Target, a JAB domain-containing protein from Bacteroidota: MITYKNGTNNIKIFLAENLLSEVRKFCIEKDYLETGGILVGMYDPDLQSAIITKVIGPPSDSKHGRTTFVRGTKGVKKTLDILWKEGQYYIGEWHYHPKALPIASSQDIKQMKKISKSILYRCPEPVMLIVGQDNEEFIETFYVSINGSDLIEFIRA

Starting nanobody (VHH): EVQLVESGGGVVQPGRSLRLSCAASGFTISDYFMHWVRQAPGKGLEWIGNINNVGNPHYNPSLKSLVTISRDDSTNTLYLQMNSLRAEDTAIYYCARSPPNSFRGFTIDGFDSWGKGTLVTVSS

All structures and binding changes described here were predicted by a computational model, and none was observed experimentally.

## Step 1: N52D

The first replacement, N52D, put a carboxylate in place of an amide in CDR2 of the starting design, which served as the initial reference (numbering is sequential along each chain). Binder Asn52 had only grazed target Tyr89.

The replacement was computed to be unfavorable and was not kept. The variant could not be placed reliably on the target, so contacts offered no explanation. One possibility was that a charge was costly to desolvate beside the aromatic ring.

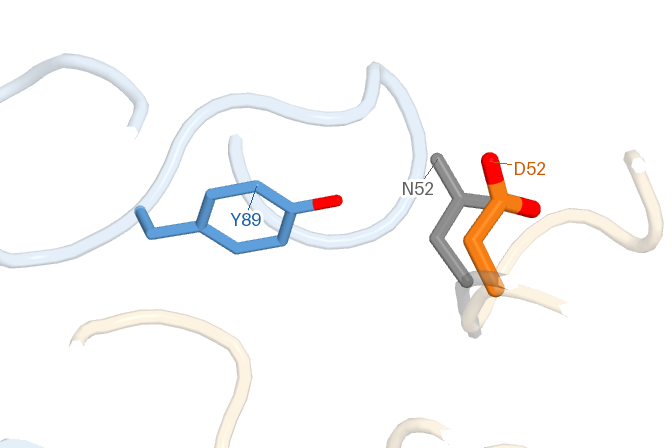
Close-up of N52D near target Tyr89, with the old side chain in gray, the new one in orange and the target in blue. Each close-up shows one of several predicted models, with close polar atoms joined by dashes; the description keeps to bonds found in a majority of the models.

## Step 2: N101M

N101M introduced a flexible, nonpolar side chain into CDR3. Binder Asn101 had rested against target Tyr43, Tyr89 and Cys123 and formed a hydrogen bond to the backbone of Tyr90.

The variant came out level with the reference in the prediction and was set aside. Met101 lost the hydrogen bond, kept the other contacts and also reached target Met42 and Ile91. The added nonpolar packing may have roughly repaid the lost polar interaction.

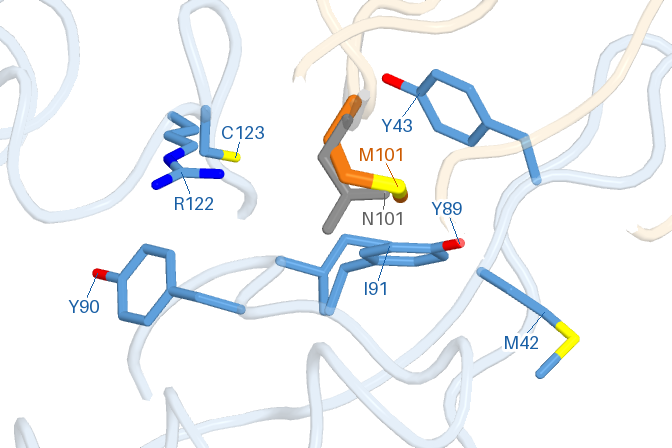
N101M among target Met42, Tyr43, Tyr89, Tyr90, Ile91 and Cys123.

## Step 3: D31E

In CDR1, D31E lengthened an acidic side chain by one methylene group. Binder Asp31 had made only marginal contact with target Trp84 and Arg122.

Predicted binding was essentially unchanged, and the reference stood. No dependable bound geometry emerged for the variant, leaving it unclear whether the longer side chain could reach the positive charge of Arg122.

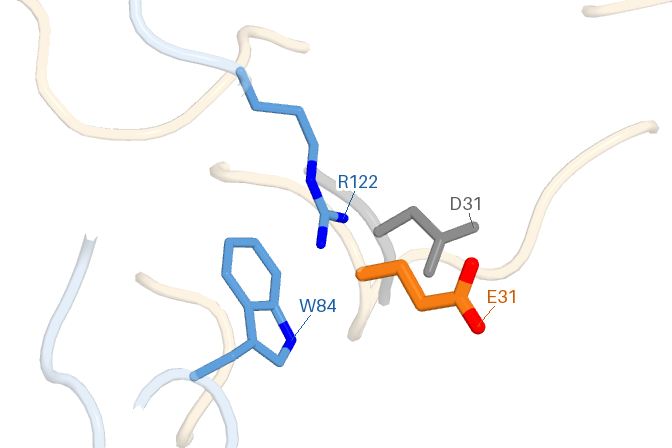
D31E shown with target Trp84 and Arg122.

## Step 4: S30L

S30L exchanged a small polar residue in CDR1 for a larger aliphatic one. Binder Ser30 had lain just within reach of Trp84, on a target helix.

The replacement was computed to be neutral and was not carried forward. Leu30 likewise only brushed Trp84. Elsewhere, binder Pro99 gained contact with target Arg122, while binder Val54 lost contact with target Lys85. The extra nonpolar surface apparently added little because it did not settle against the indole ring.

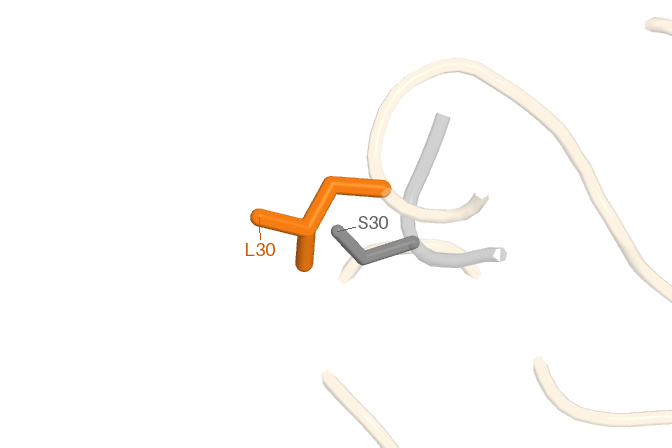
Close-up of S30L, with no target residue near enough to be drawn.

## Step 5: S30Y

S30Y placed a phenol ring at the same CDR1 position, where binder Ser30 had scarcely met target Trp84.

This replacement was predicted to stabilize the complex greatly, and the variant became the reference. Tyr30 packed against Trp84 and formed a hydrogen bond to it through its own backbone. Hydrogen bonds also appeared from binder Asn52 to target Tyr89 and from binder Asn101 to the backbone of target Gly41 and Tyr43, although binder Arg104 lost its salt bridge with target Glu125. Contact between the aromatic rings probably anchored CDR1 and may have helped to seat the other loops.

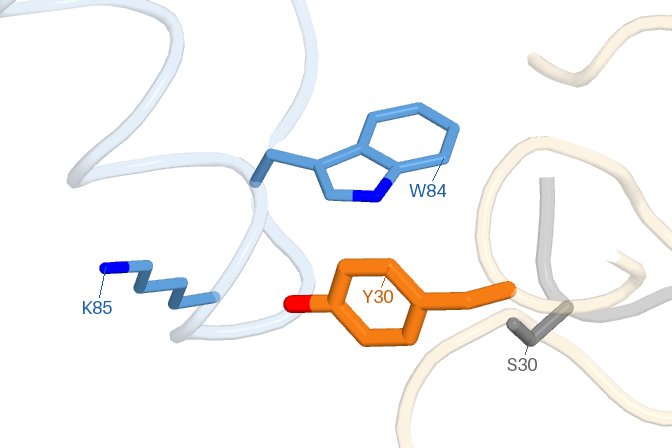
S30Y beside target Trp84 and Lys85.

## Step 6: N101F

With Tyr30 in place, N101F put an aromatic ring into CDR3. Binder Asn101 had been hydrogen-bonded to the backbone of target Gly41, Tyr43 and Tyr90 and had lain against Met42 and Tyr89.

The variant came out neither ahead nor behind in the prediction, so Asn101 was retained. Phe101 packed only against target Tyr43. Binder Asn52 lost its hydrogen bond to target Tyr89, and binder Val54 its contact with target Gly87. In exchange, the backbone of binder Asp31 bonded to target Arg122, binder Pro100 met target Tyr89, and binder Arg104 recovered its salt bridge. These scattered gains may have offset the losses.

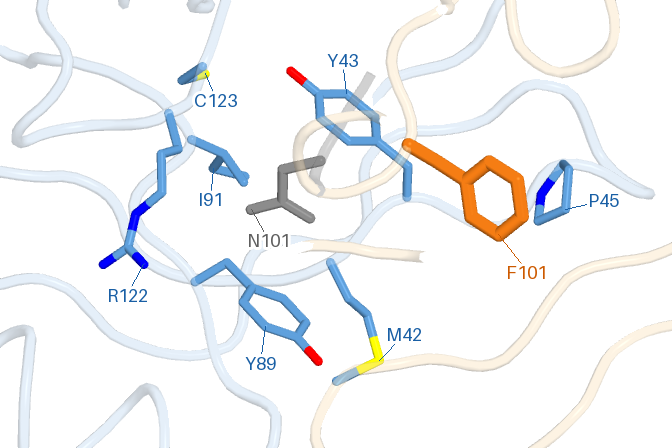
N101F with target Met42, Tyr43, Pro45, Tyr89, Ile91, Arg122 and Cys123.

## Step 7: Y30W

Y30W enlarged the aromatic side chain in CDR1. Binder Tyr30 had engaged target Trp84 through both packing and a backbone hydrogen bond.

The change was computed to be strongly unfavorable, and Tyr30 stayed. The model gave no trustworthy arrangement of the complex, so the cause could not be read from contacts. The bulkier indole may not have fitted where the phenol did, which would mean that aromatic character alone was insufficient.

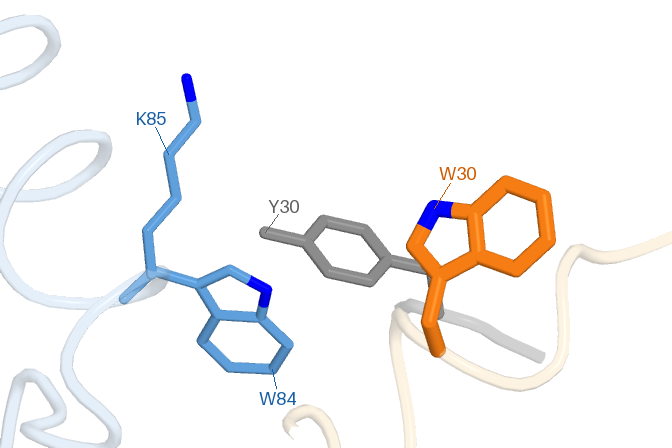
Y30W next to target Trp84 and Lys85.

## Step 8: N52Y

N52Y brought a large ring into CDR2, where binder Asn52 had formed a hydrogen bond with target Tyr89 in the reference.

In the prediction, the variant came out far behind, and it was discarded. Its placement on the target was too uncertain for contacts to be assigned. Taken with N52D, the result suggested that this position suited a small, neutral polar group, since aspartate added charge and tyrosine added bulk.

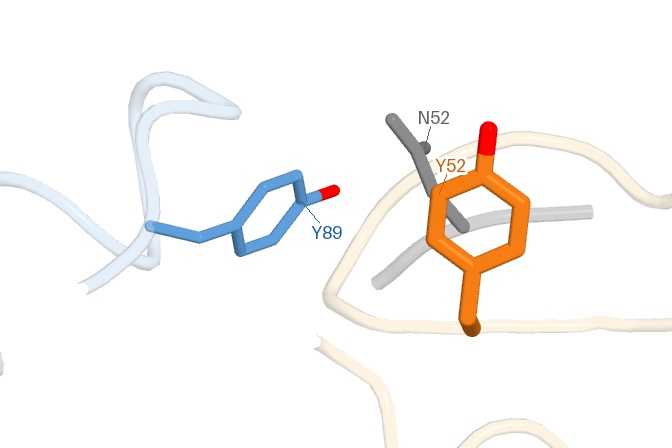
N52Y shown with target Tyr89.

## Step 9: N101K

N101K introduced a long, positively charged side chain into CDR3. Binder Asn101 had bonded to the target backbone at Gly41, Tyr43 and Tyr90 while touching Met42 and Tyr89.

The replacement was predicted to destabilize the complex severely and was not kept. Lys101 lay against target Tyr43, Tyr89, Tyr90 and Cys123 and hydrogen-bonded to the backbone of Tyr121. Binder Pro100 shifted from target Arg122 to Tyr89, and binder Arg104 regained its salt bridge. Binder Asn52 lost its bond to target Tyr89, and binder Val54 its contact with target Gly87.

Methionine and phenylalanine had also given up the hydrogen bonding of asparagine, with no net penalty. The likelier problem was therefore the charge, placed among uncharged residues and near target Arg122.

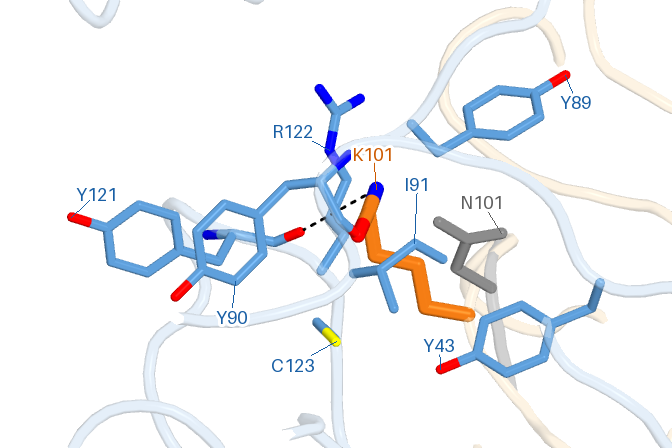
N101K among target Tyr43, Tyr89, Tyr90, Tyr121, Arg122 and Cys123.

## Step 10: S102D

S102D swapped a hydroxyl for a carboxylate in CDR3. Binder Ser102 had rested on target Pro124 and formed a hydrogen bond with Glu125.

The variant came out behind in the prediction, leaving the reference unchanged. Asp102 lost both interactions and sat close to the like charge of Glu125. Hydrogen bonds from binder Asn52 to target Tyr89 and from binder Asn101 to target Gly41 and Tyr43 also disappeared. Binder Asp31 and Pro99 gained contacts with target Arg122, and binder Pro100 with Tyr89, but these apparently could not make up for the repulsion and the lost bonds.

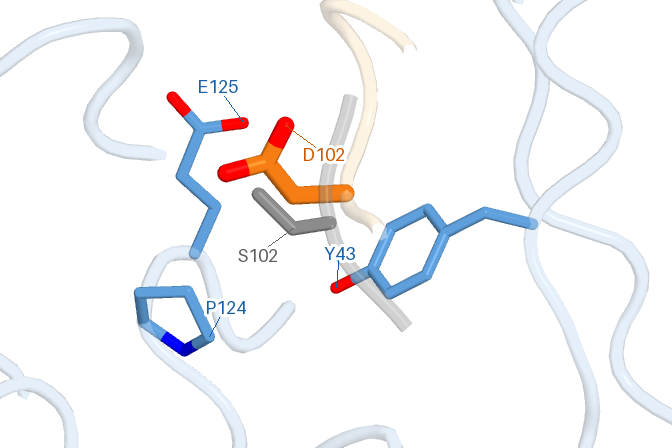
S102D near target Tyr43, Pro124 and Glu125.

## Step 11: P99F

P99F replaced a compact, conformationally restricted residue near the start of CDR3 with an aromatic one. Binder Pro99 had sat against target Pro124.

This replacement was computed to be favorable, and the new reference carried both Tyr30 and Phe99. The phenyl ring reached Ile119 and Arg122 in a target loop. Binder Pro100 gained contact with target Tyr89 as binder Asn101 lost it. The benefit plausibly came from covering the isoleucine and the long arginine side chain, although removing the proline may also have let CDR3 adjust.

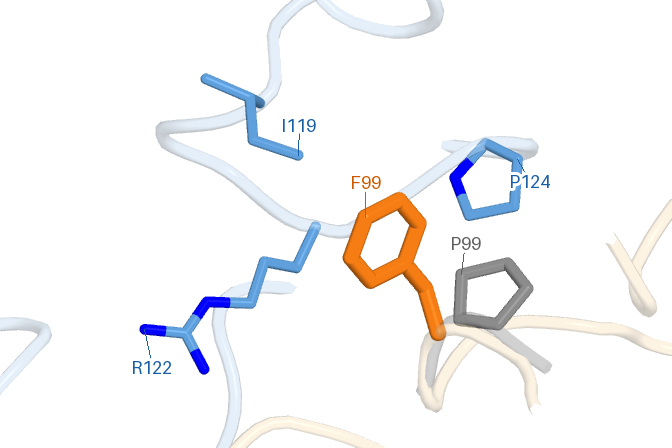
P99F with target Ile119, Arg122 and Pro124.

## Step 12: F103Y

F103Y added a hydroxyl to an extensively engaged CDR3 ring. Binder Phe103 had nestled among target Ile11, Tyr43, Ser49, Ala50, Glu125, Val127 and Val144, with its backbone hydrogen-bonded to Glu125.

The predicted stability of the complex hardly moved, and Phe103 was retained. Tyr103 kept the backbone bond, formed a hydrogen bond to target Asn9, and traded contacts with Ser49, Ala50 and Val127 for Ile146, Ile152 and Phe154. Binder Trp47 gained contact with target Pro45, and binder Phe106 with target Ile11 and Gln48. Binder Pro100 and Arg104 parted from target Arg122 and Asn147, respectively. The largely hydrophobic pocket seemed to accept either ring, with gains and losses in balance.

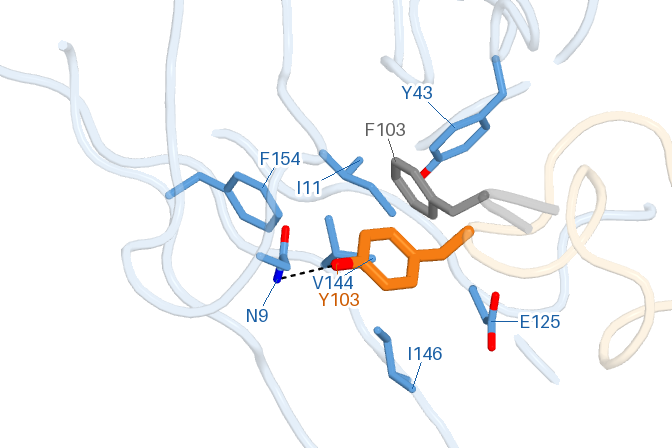
F103Y among target Asn9, Ile11, Tyr43, Glu125, Val144, Ile146 and Phe154.

## Step 13: Y30L

Y30L substituted an aliphatic side chain in CDR1 for binder Tyr30, which had lain against target Trp84 and bonded to it through the backbone.

The change was predicted to destabilize the complex and was not adopted. Leu30 preserved the backbone hydrogen bond but not the packing. Binder Asn52 lost its bond to target Tyr89, while binder Asn101 regained contact with that residue. As in step 4, leucine did not settle on Trp84, suggesting that the advantage of tyrosine depended on its ring.

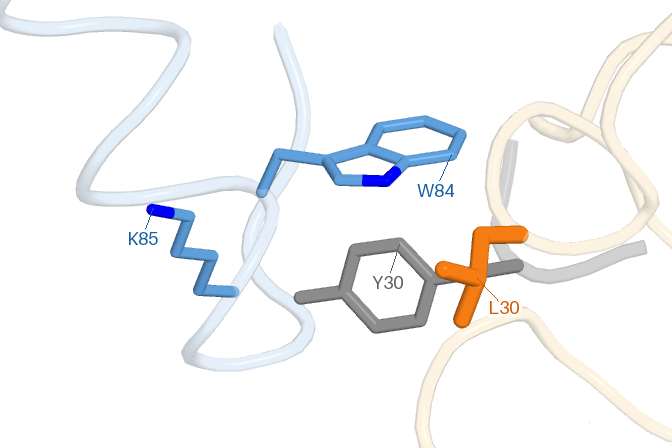
Y30L beside target Trp84 and Lys85.

## Step 14: S102D

S102D was next made in the reference containing Phe99. In this background, binder Ser102 in CDR3 had only skimmed target Tyr43 and Glu125.

The variant came out ahead in the prediction and became the reference. Asp102 packed against target Pro124, and no contacts changed elsewhere, although its carboxylate again lay near Glu125. In contrast to step 10, serine had no hydrogen bond to surrender, and the bonds of binder Asn52 and Asn101 survived. Phe99, the only sequence difference between the backgrounds, may have positioned the loop so that added packing outweighed repulsion. The contacts did not explain why the like charge was tolerated.

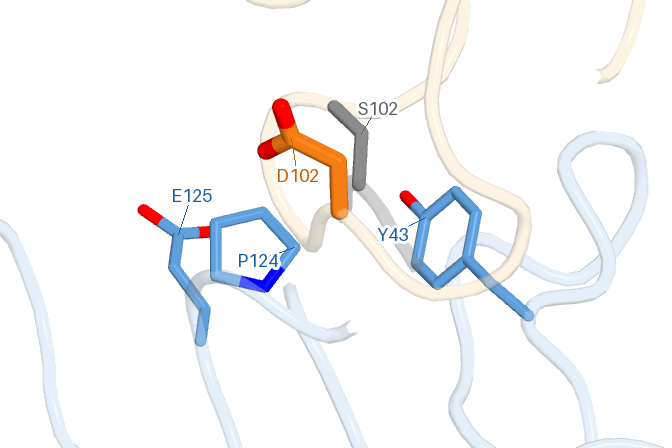
S102D shown with target Tyr43, Pro124 and Glu125.

## Step 15: Y30I

Y30I put a β-branched aliphatic residue into CDR1. Binder Tyr30 had maintained its packing and backbone hydrogen bond with target Trp84.

The replacement was computed to be highly unfavorable, and the reference stood. Ile30 kept only the backbone bond. Binder Asn52 and Asn101 lost their hydrogen bonds to target Tyr89 and Gly41, respectively, and binder Val54 left target Gly87. As with leucine, the loss of ring packing probably mattered, and branching close to the backbone may have further disturbed the fit.

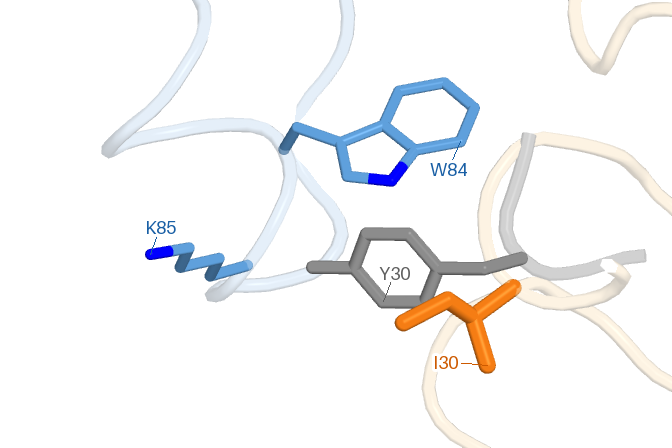
Y30I next to target Trp84 and Lys85.

## The resulting design

The best design carried S30Y, P99F and S102D, and it came out far ahead of the starting nanobody in the prediction, with a confidently modelled interface.

Final sequence: EVQLVESGGGVVQPGRSLRLSCAASGFTIYDYFMHWVRQAPGKGLEWIGNINNVGNPHYNPSLKSLVTISRDDSTNTLYLQMNSLRAEDTAIYYCARSFPNDFRGFTIDGFDSWGKGTLVTVSS

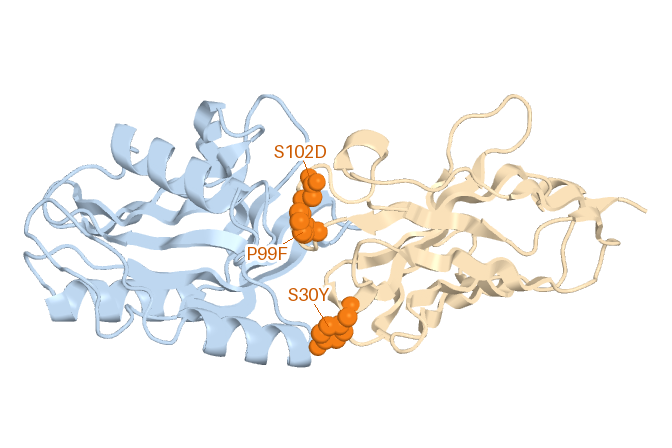
The whole final complex, with the target in pale blue, the binder in pale orange and the side chains that differ from the start as orange spheres.

## What the predictions favored

The predictions favored aromatic side chains matched to particular target surfaces. The largest gain came from tyrosine at binder position 30, against target Trp84, where serine, leucine, isoleucine and tryptophan all fared worse. Phenylalanine at position 99 covered target Ile119, Arg122 and, in the final model, Pro124. Either phenylalanine or tyrosine at position 103 suited the pocket lined by target Ile11, Tyr43 and Val144.

Between these anchors, uncharged residues were preferred. Binder Asn52 supplied a compact hydrogen-bonding partner for target Tyr89, and aspartate and tyrosine were both disfavored there. Binder Asn101 bonded to the backbone of target Gly41, Tyr43 and Tyr90. That position tolerated methionine or phenylalanine, but lysine was a residue to avoid.

The final model also paired binder Asp31 with target Arg122 and binder Arg104 with target Glu125 in salt bridges, though their contributions were not isolated. Aspartate at binder position 102, close to Glu125, was favored with Phe99 and disfavored with Pro99, so the predictions supported that acidic side chain only together with the aromatic replacement in the same loop.